# Replacements at the interface with the colicin D immunity protein domain

The target is a bacterial colicin D immunity protein domain-containing protein, possibly one domain of it.

Target sequence: MNLNEFKDCLAKIRENKENRAAQVQNFQNKIWNDEFDNMPENEKEILRTLAYDLDYYEPAQELRSEDPSYYGDERLVLEIEKVLSLL

Starting antibody Fv, heavy and light chains: VH: QVQLQQSGAELVKPGASVKLSCKASGYDFTKSIIYWVKQRPGQGLEWIGEILPSEDITNFNEKFKSKATLTVDKSSSTAYMQLSSLTSEDSAVYYCTRMSNDDYWGQGTLVTVSA VL: DIQMTQSPASLSVSVGETVTITCRASENLGAFPAWYQQKQGKSPQLLVYATSKLADGVPSRFSGSGSGTQYSLKINSLQSEDFGSYYCQHISGEIMTFGGGTKLEIK

The predicted pose of the binder on its target:
Amino acid sequence: MNLNEFKDCLAKIRENKENRAAQVQNFQNKIWNDEFDNMPENEKEILRTLAYDLDYYEPAQELRSEDPSYYGDERLVLEIEKVLSLL
Amino acid sequence: QVQLQQSGAELVKPGASVKLSCKASGYDFTKSIIYWVKQRPGQGLEWIGEILPSEDITNFNEKFKSKATLTVDKSSSTAYMQLSSLTSEDSAVYYCTRMSNDDYWGQGTLVTVSA
Amino acid sequence: DIQMTQSPASLSVSVGETVTITCRASENLGAFPAWYQQKQGKSPQLLVYATSKLADGVPSRFSGSGSGTQYSLKINSLQSEDFGSYYCQHISGEIMTFGGGTKLEIK
């Protein structure tokens, strides 16, 4: 995927409330499989940083329980907006 | 051109509240996070909180959760911060900013809390 | 929470010198750190974002670097307009944190 395709992927995660967990996993898999196409190293590192942080995304509040490291949809949207502002 | 125009200086008494404004122009206000930053005289920068106007999603520095309230008016492209129960510790310049790769800061609003 | 320790707190230097300002974090910040300049009585201005990218209009004598928990701002061949305060910053969905600042003064 090129940079614009990754930006579109992130925008869809931000906008589509229904399949976010699956879309987040799909995004992470593309990062872990090094599926970058003509991408500068700095942008790869921005996307990798996001992919690491998304390990703590858990949409089910009951599964977030007492660990404040895990976060839900509201923080996910903020994280994505902040990453998009850097790309 | 992008601008963040902040409201004028405030002189207020301890225990009062104040509502500061930050009017955005030159971009789609609903698409960017607005951040609020405090700077006491001769001191560093301190993050208060942030708001995403399209979703009304806020996030706060824990220190300011009970001090600050963030709101927006999308029709006027204006962000607001209300500071409550003011003390001398709240005397500072307050900035609004749209942090991004093309950085824009308001000019700052001086709040002075004086008996 | 993430703590950022910035050093030095102040420097007294001459025009034409090269300086390095360092920021250390309590945890890995990835590619997100930024650097701001603030001149007396003015709003902060972005110099560097995403660790090493220069903001528009910033002279090439400024450079950012780092990874993990340590980040640096380097200013080559200081000019008279470079004196002021400098802040490292990180930004995430949970927390924005500024370093304590570095005041750069003319010798």
């Amino acid at each position: 995927m090129n940079l614009n395709e990754f930006k579109d992927c992130l925008a869809k995660i931000r906008e589509n409330k229904e399949n976010r967990a699956a879309q987040v996993q799909n995004f992470q898999n593309k990062i872990w499989n090094d599926e970058f196409d003509n991408m500068p190293e700095n942008e790869k590192e921005i996307l990798r940083t996001l992919a690491y942080d998304l390990d703590y995304y858990e949409p089910a509040q009951e599964l977030r329980s007492e660990d404040p490291s895990y976060y839900g949809d509201e923080r996910l949207v903020l994280e994505i907006e902040k990453v998009l502002s850097l790309l | 051109q992008v601008q963040l125009q902040q409201s004028g200086a405030e002189l207020v008494k301890p225990g009062a509240s104040v509502k500061l404004s930050c009017k955005a122009s030159g971009y789609d206000f609903t698409k960017s996070i607005i951040y609020w930053v405090k700077q006491r005289p001769g001191q560093g920068l301190e993050w208060i909180g942030e708001i995403l106007p399209s979703e009304d999603i806020t996030n706060f520095n824990e220190k300011f959760k009970s001090k600050a309230t963030l709101t927006v008016d999308k029709s006027s492209s204006t962000a607001y911060m209300q500071l409550s129960s003011l003390t001398s510790e709240d005397s500072a310049v307050y900035y609004c900013t749209r942090m991004s790769n093309d950085d824009y800061w308001g000019q700052g609003t001086l709040v002075t809390v004086s008996a | 929470d993430i703590q950022m320790t910035q050093s030095p707190a102040s420097l007294s230097v001459s025009v034409g010198e090269t300086v390095t300002i360092t920021c250390r974090a309590s945890e890995n910040l990835g590619a997100f750190p930024a650097w701001y300049q603030q001149k007396q009585g003015k709003s902060p201005q972005l110099l560097v974002y995403a660790t090493s990218k220069l903001a528009d209009g910033v002279p090439s004598r400024f450079s950012g670097s780092g990874s993990g928990t340590q980040y640096s701002l380097k200013i080559n061949s200081l000019q008279s307009e470079d004196f002021g305060s400098y802040y490292c910053q990180h930004i995430s969905g949970e927390i924005m944190t500024f370093g304590g600042g570095t005041k750069l003064e003319i010798k």

Everything said here about structure and binding comes from computer prediction, and none of it has been measured.

## Heavy N59 to Y

Counting residues in order along each chain, heavy N59 lies in CDR-H2. In the starting design, the first incumbent, it makes only slight contact with target L78. The replacement is N to Y at position 59, trading a small polar side chain for a large aromatic one. Does the added surface find a use?

Prediction: the variant is predicted to bind worse, so the incumbent stays. Y59 is not placed with confidence, so no new contacts can be read. One inference is that the larger ring is hard to accommodate here, but the contacts don't settle it.

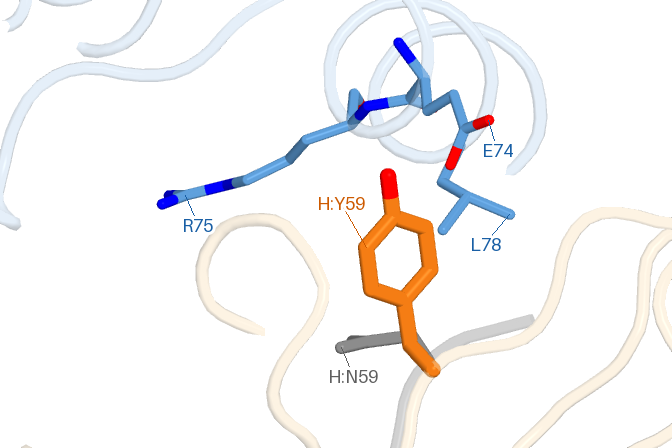
Close-up of heavy N to Y at position 59 with target E74, R75 and L78; the old side chain is gray, the new one orange and the target's residues blue, with the variant laid onto the earlier design's pose. In every panel, a dashed line is a polar contact in that particular model; a bond that most other predictions lack is treated as absent in the text.

## Heavy E50 to T

Heavy E50, also in CDR-H2, forms a salt bridge with target K82. The replacement is E to T at position 50, which keeps some polarity but removes the negative charge. How much does that charge matter?

Prediction: the variant comes out behind, and the incumbent is unchanged. The model gives no reliable placement for T50. The likely reason is simple: a neutral threonine cannot form a salt bridge with the positively charged K82.

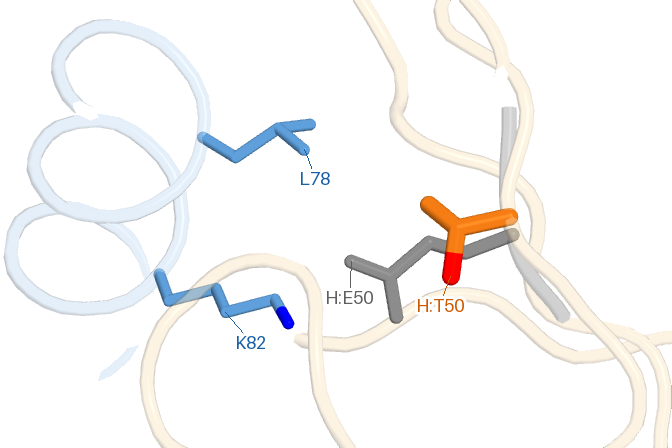
Close-up of heavy E to T at position 50 with target L78 and K82, the variant laid onto the earlier design's pose.

## Heavy I33 to Y

Heavy I33 in CDR-H1 packs against target L78, E81 and K82. The replacement is I to Y at position 33, giving a bulkier, aromatic side chain with a hydroxyl group. Can a larger residue take over the same surface?

Prediction: this replacement is predicted to be harmful, and the incumbent holds. Where Y33 would sit is uncertain. Isoleucine already touches three target residues, so the extra size of tyrosine may disturb a good fit; that is an inference, not something the contacts show.

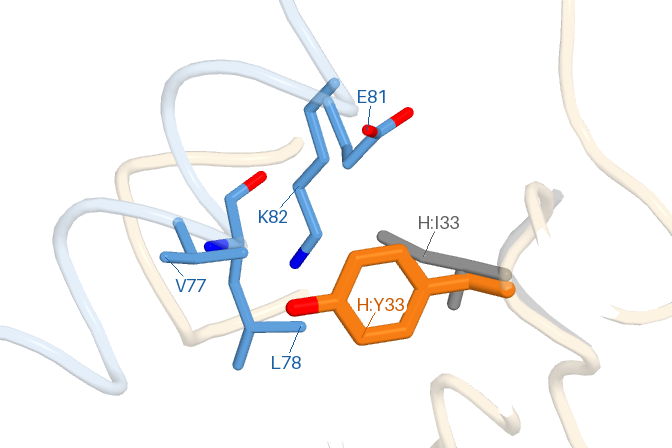
Close-up of heavy I to Y at position 33 with target V77, L78, E81 and K82, the variant laid onto the earlier design's pose.

## Light I91 to R

On the light chain, I91 in CDR-L3 packs against target K82. The replacement is I to R at position 91, exchanging a greasy side chain for a long, positively charged one. What happens when it meets a lysine?

Prediction: the variant is predicted to bind worse than the incumbent, which remains in place. R91 has no dependable position in the model. Arginine and K82 carry the same charge, so repulsion between them is a plausible cause.

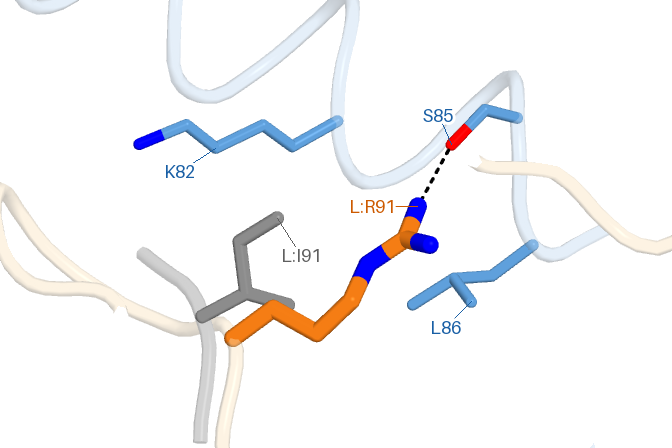
Close-up of light I to R at position 91 with target K82, S85 and L86.

## Light S92 to E

Light S92, the next residue in CDR-L3, uses its backbone to hydrogen-bond with target K82. The replacement is S to E at position 92, adding a negative charge. Lysine might welcome an acid, but target E79 is close by, touched by neighboring light G93. Which influence wins?

Prediction: the variant falls behind, and the incumbent is kept. The model does not settle on a position for E92, so no salt bridge with K82 can be claimed. Repulsion from the like-charged E79 is one possible reason.

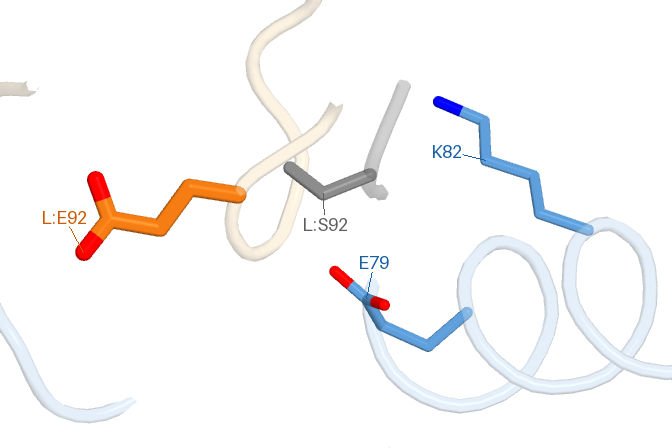
Close-up of light S to E at position 92 with target E79 and K82, the variant laid onto the earlier design's pose.

## Heavy L52 to F

Heavy L52 in CDR-H2 packs against target E81. The replacement is L to F at position 52, so the side chain stays hydrophobic but becomes a larger, flat ring. Is one greasy residue as good as another?

Prediction: not here, since the replacement is predicted to be harmful and the incumbent stands. F52 cannot be placed with confidence. Because both residues are hydrophobic, the difference in size and shape is the likelier culprit, though this remains a guess.

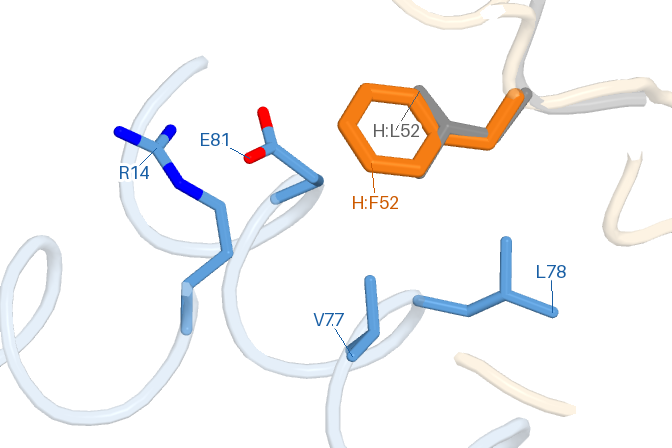
Close-up of heavy L to F at position 52 with target R14, V77, L78 and E81.

## Light F32 to N

Light F32 in CDR-L1 packs against target T49, V83 and L86, a largely hydrophobic patch. The replacement is F to N at position 32, which swaps an aromatic ring for a short polar group. Can this patch do without the ring?

Prediction: the variant comes out behind, leaving the incumbent as it was. N32 has no trustworthy pose. Asparagine is smaller and polar, so it probably covers V83 and L86 less well than phenylalanine does.

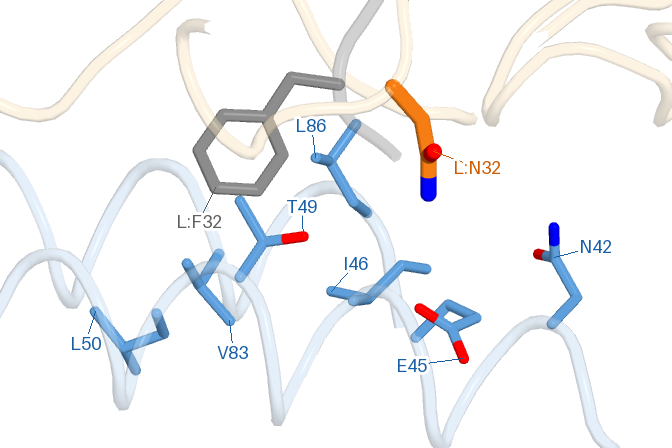
Close-up of light F to N at position 32 with target N42, E45, I46, T49, L50, V83 and L86, the variant laid onto the earlier design's pose.

## Light I91 to N

Back to light position 91, where I91 packs against target K82. The replacement this time is I to N at position 91: polar like arginine, but shorter and uncharged. Does polarity without charge change the answer?

Prediction: the variant is predicted to bind far better, and it becomes the new incumbent. N91 still packs against K82 and now hydrogen-bonds with it as well. Elsewhere, heavy S100 gains packing on target S85. The likely reason is that asparagine offers lysine a polar partner without the like charge that arginine brings.

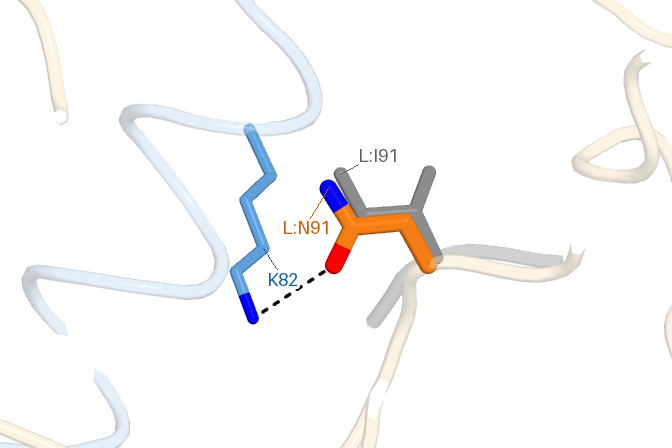
Close-up of light I to N at position 91 with target K82.

## Light G30 to S

The incumbent now carries light N91. Light G30 in CDR-L1 makes only marginal contact with target T49. The replacement is G to S at position 30, adding a small polar side chain. Can so modest a change at the edge of the contact matter?

Prediction: it can, because the variant is predicted to bind far worse, and the incumbent keeps its place. No confident position emerges for S30. The contacts don't explain so large a drop; glycine's unusual backbone freedom may be important to the loop, but that is only an inference.

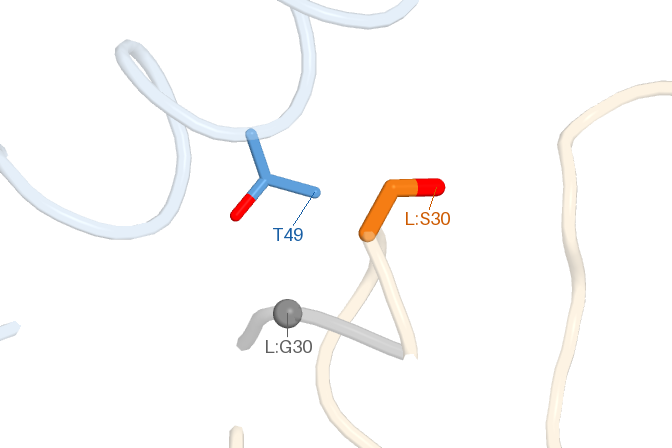
Close-up of light G to S at position 30 with target T49, the variant laid onto the earlier design's pose.

## Light G93 to I

Light G93 in CDR-L3 makes a backbone hydrogen bond to target E79. The replacement is G to I at position 93, putting a branched hydrophobic side chain where there was none. Is new packing worth the added bulk?

Prediction: the replacement is expected to be strongly harmful, and the incumbent stays. I93 does pack against target D53 and E79, but its backbone bond to E79 is gone, as is the one from light A50 to target N42. The bulk may push the light chain out of its earlier fit, and the side chain it adds is greasy where the target is acidic.

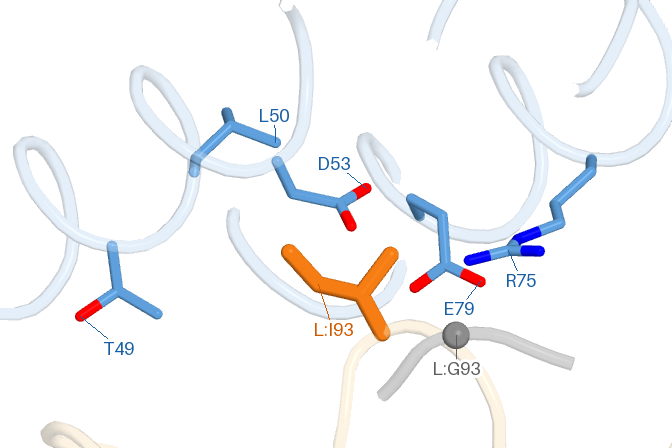
Close-up of light G to I at position 93 with target T49, L50, D53, R75 and E79.

## Light A31 to P

Light A31 in CDR-L1 packs against target E45 and I46, and its backbone hydrogen-bonds with target T49. The replacement is A to P at position 31, introducing a rigid ring. Which counts for more, the backbone bond or the new shape?

Prediction: the variant comes out ahead and becomes the incumbent. P31 packs against E45, I46 and T49, while the backbone bond to T49 disappears and light A50 no longer packs on I46. Proline's larger, stiffer side chain may make up for these losses through packing.

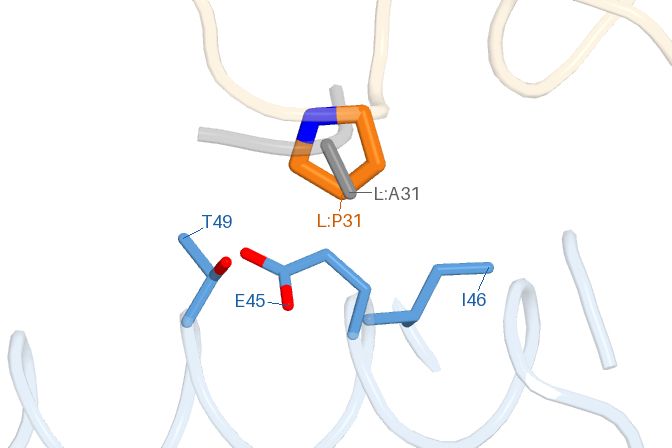
Close-up of light A to P at position 31 with target E45, I46 and T49.

## Heavy N59 to G

The incumbent now has light P31 and N91. Heavy N59 still only grazes target L78. The replacement is N to G at position 59, which removes the side chain altogether. If a large residue did not help here, does having none?

Prediction: the variant is predicted to bind worse, so the incumbent remains. G59 keeps no lasting contact with the target, and light F32 loses its packing on target V83. Why asparagine is preferred to both tyrosine and glycine is not clear from the contacts; a side chain of middling size may simply suit this spot.

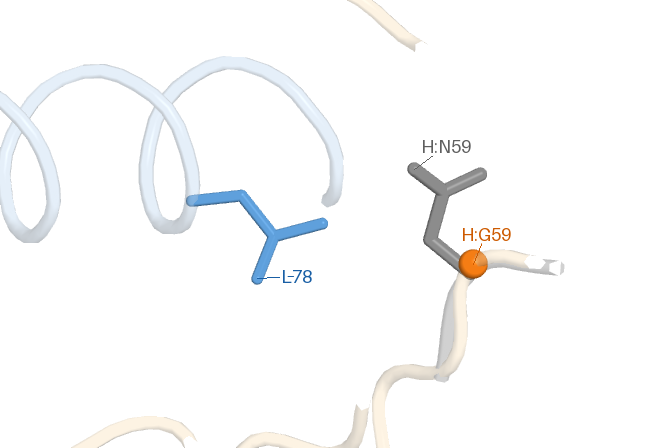
Close-up of heavy N to G at position 59 with target L78.

## Heavy S100 to H

Heavy S100 in CDR-H3 packs against target S85. The replacement is S to H at position 100, giving a larger aromatic side chain that can also hydrogen-bond. Will more reach bring more binding?

Prediction: the variant is expected to be far worse, and the incumbent is retained. Yet H100 hydrogen-bonds with S85 and packs on both S85 and target L86. Heavy N101 and light K53 also gain side-chain hydrogen bonds to the backbones of S85 and L86 respectively. Against that, light P31 loses packing on T49, light F32 on V83, and light K53 on N42. The larger histidine may gain its contacts at the expense of the light chain's fit.

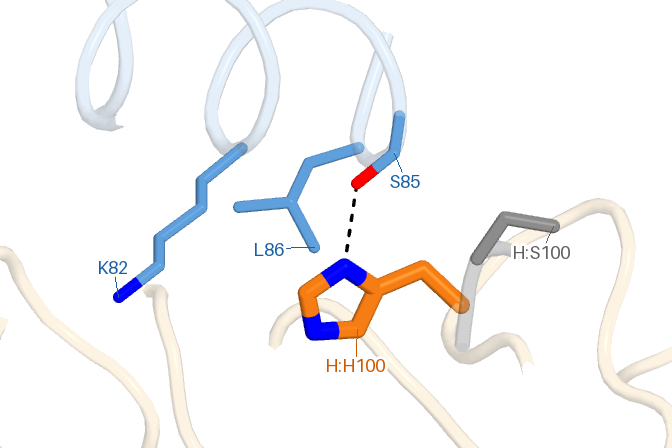
Close-up of heavy S to H at position 100 with target K82, S85 and L86.

## Light S92 to F

In the current incumbent, light S92 makes only faint contact with target E79. The replacement is S to F at position 92, a large aromatic group in place of a small polar one. Is there a surface here for it to cover?

Prediction: the replacement is predicted to be helpful, and the variant becomes the incumbent. F92 packs against target L50, D53, E79 and V83, although light G93 gives up its backbone bond to E79. The probable benefit is hydrophobic contact with L50 and V83, which neither serine nor charged glutamate is suited to provide.

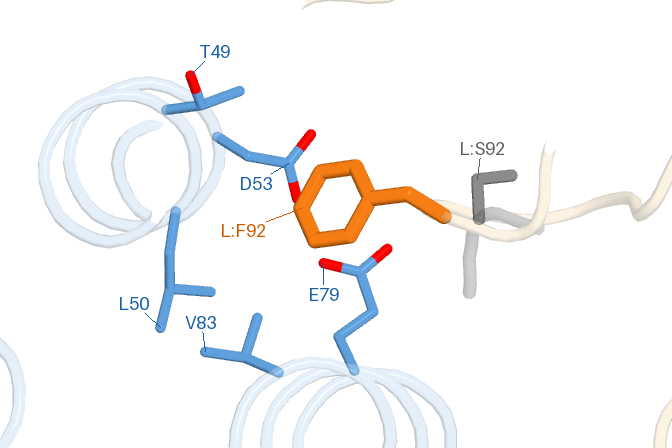
Close-up of light S to F at position 92 with target T49, L50, D53, E79 and V83.

## Light P31 to F

The incumbent now combines light P31, N91 and F92. P31 packs against target E45, I46 and T49. The replacement is P to F at position 31, enlarging the side chain again. Does the gain from alanine to proline continue with size?

Prediction: it does not, as the variant comes out behind and the incumbent stays. F31 packs on target N42 and E45 but misses I46 and T49. Light S52 gains a hydrogen bond to N42, while heavy Y35 loses packing on K82 and light K53 loses packing on N42. Phenylalanine is probably too large to keep proline's contacts.

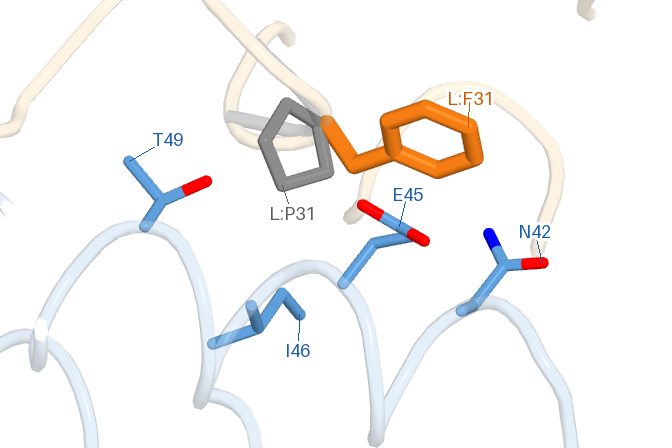
Close-up of light P to F at position 31 with target N42, E45, I46 and T49.

## Heavy E50 to W

Heavy E50 still holds its salt bridge with target K82. The replacement is E to W at position 50, bringing a very large aromatic side chain without a charge. Could sheer surface replace the ion pair?

Prediction: the variant is predicted to bind far worse, and the incumbent is unchanged. W50 has no confident placement. As with threonine, the negative charge facing K82 is lost, and tryptophan's bulk may add to the harm.

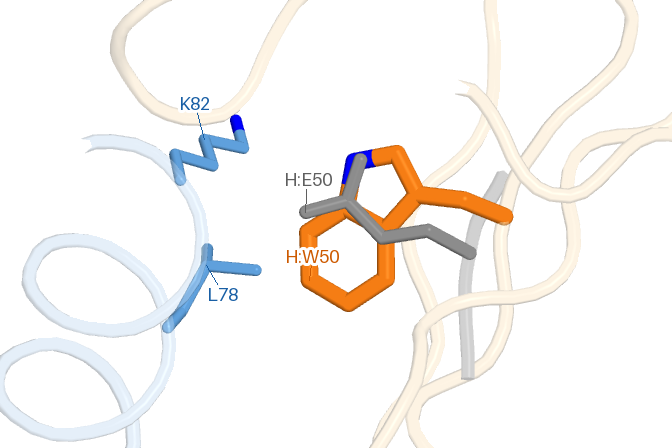
Close-up of heavy E to W at position 50 with target L78 and K82.

## The overall best design

The best design carries three light-chain replacements: A to P at position 31, I to N at position 91 and S to F at position 92. It is predicted to bind far better than the starting design.

Final heavy and light chains: VH: QVQLQQSGAELVKPGASVKLSCKASGYDFTKSIIYWVKQRPGQGLEWIGEILPSEDITNFNEKFKSKATLTVDKSSSTAYMQLSSLTSEDSAVYYCTRMSNDDYWGQGTLVTVSA VL: DIQMTQSPASLSVSVGETVTITCRASENLGPFPAWYQQKQGKSPQLLVYATSKLADGVPSRFSGSGSGTQYSLKINSLQSEDFGSYYCQHNFGEIMTFGGGTKLEIK

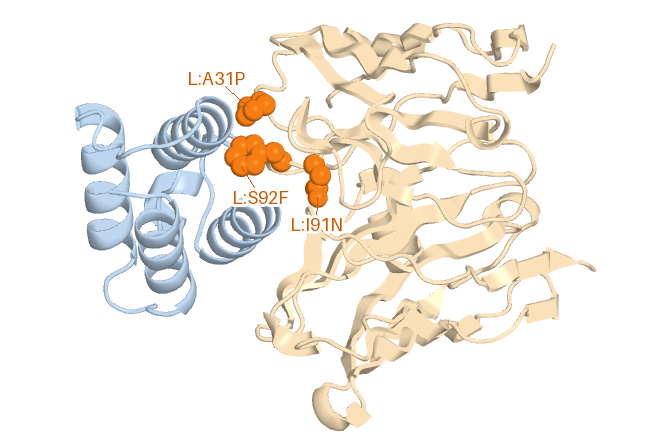
The whole final complex, with the target pale blue, the binder pale orange and the side chains that differ from the start shown as orange spheres.

## What this target wants from a binder

The predictions favor treating target K82 as a central anchor. Heavy position 50 should keep an acid to pair with it, since neutral T and W both fall behind. Light position 91 favors a short, uncharged polar residue: N outperforms I, while R does worse than I.

Around target L50, T49, V83 and L86, the predictions favor aromatic side chains from light positions 32 and 92. At 92, F improves on S, whereas E does not, though the two were tried in different incumbents. Light position 31 favors compact P over both smaller A and larger F.

Heavy positions 33 and 52 favor their aliphatic I and L over the aromatic residues tried. Heavy I57 packs on target E74, V77 and L78, and light K53 and E94 pair with target E43 and R75, but no replacement tests these three.

The predictions advise against bulk at heavy 100 and light 93, and against even a serine at light 30. Heavy 59 is best left as N, for reasons that remain unclear. The broader lesson is that a new contact is not a gain in itself: H100 and I93 both add contacts, yet both are predicted to weaken binding.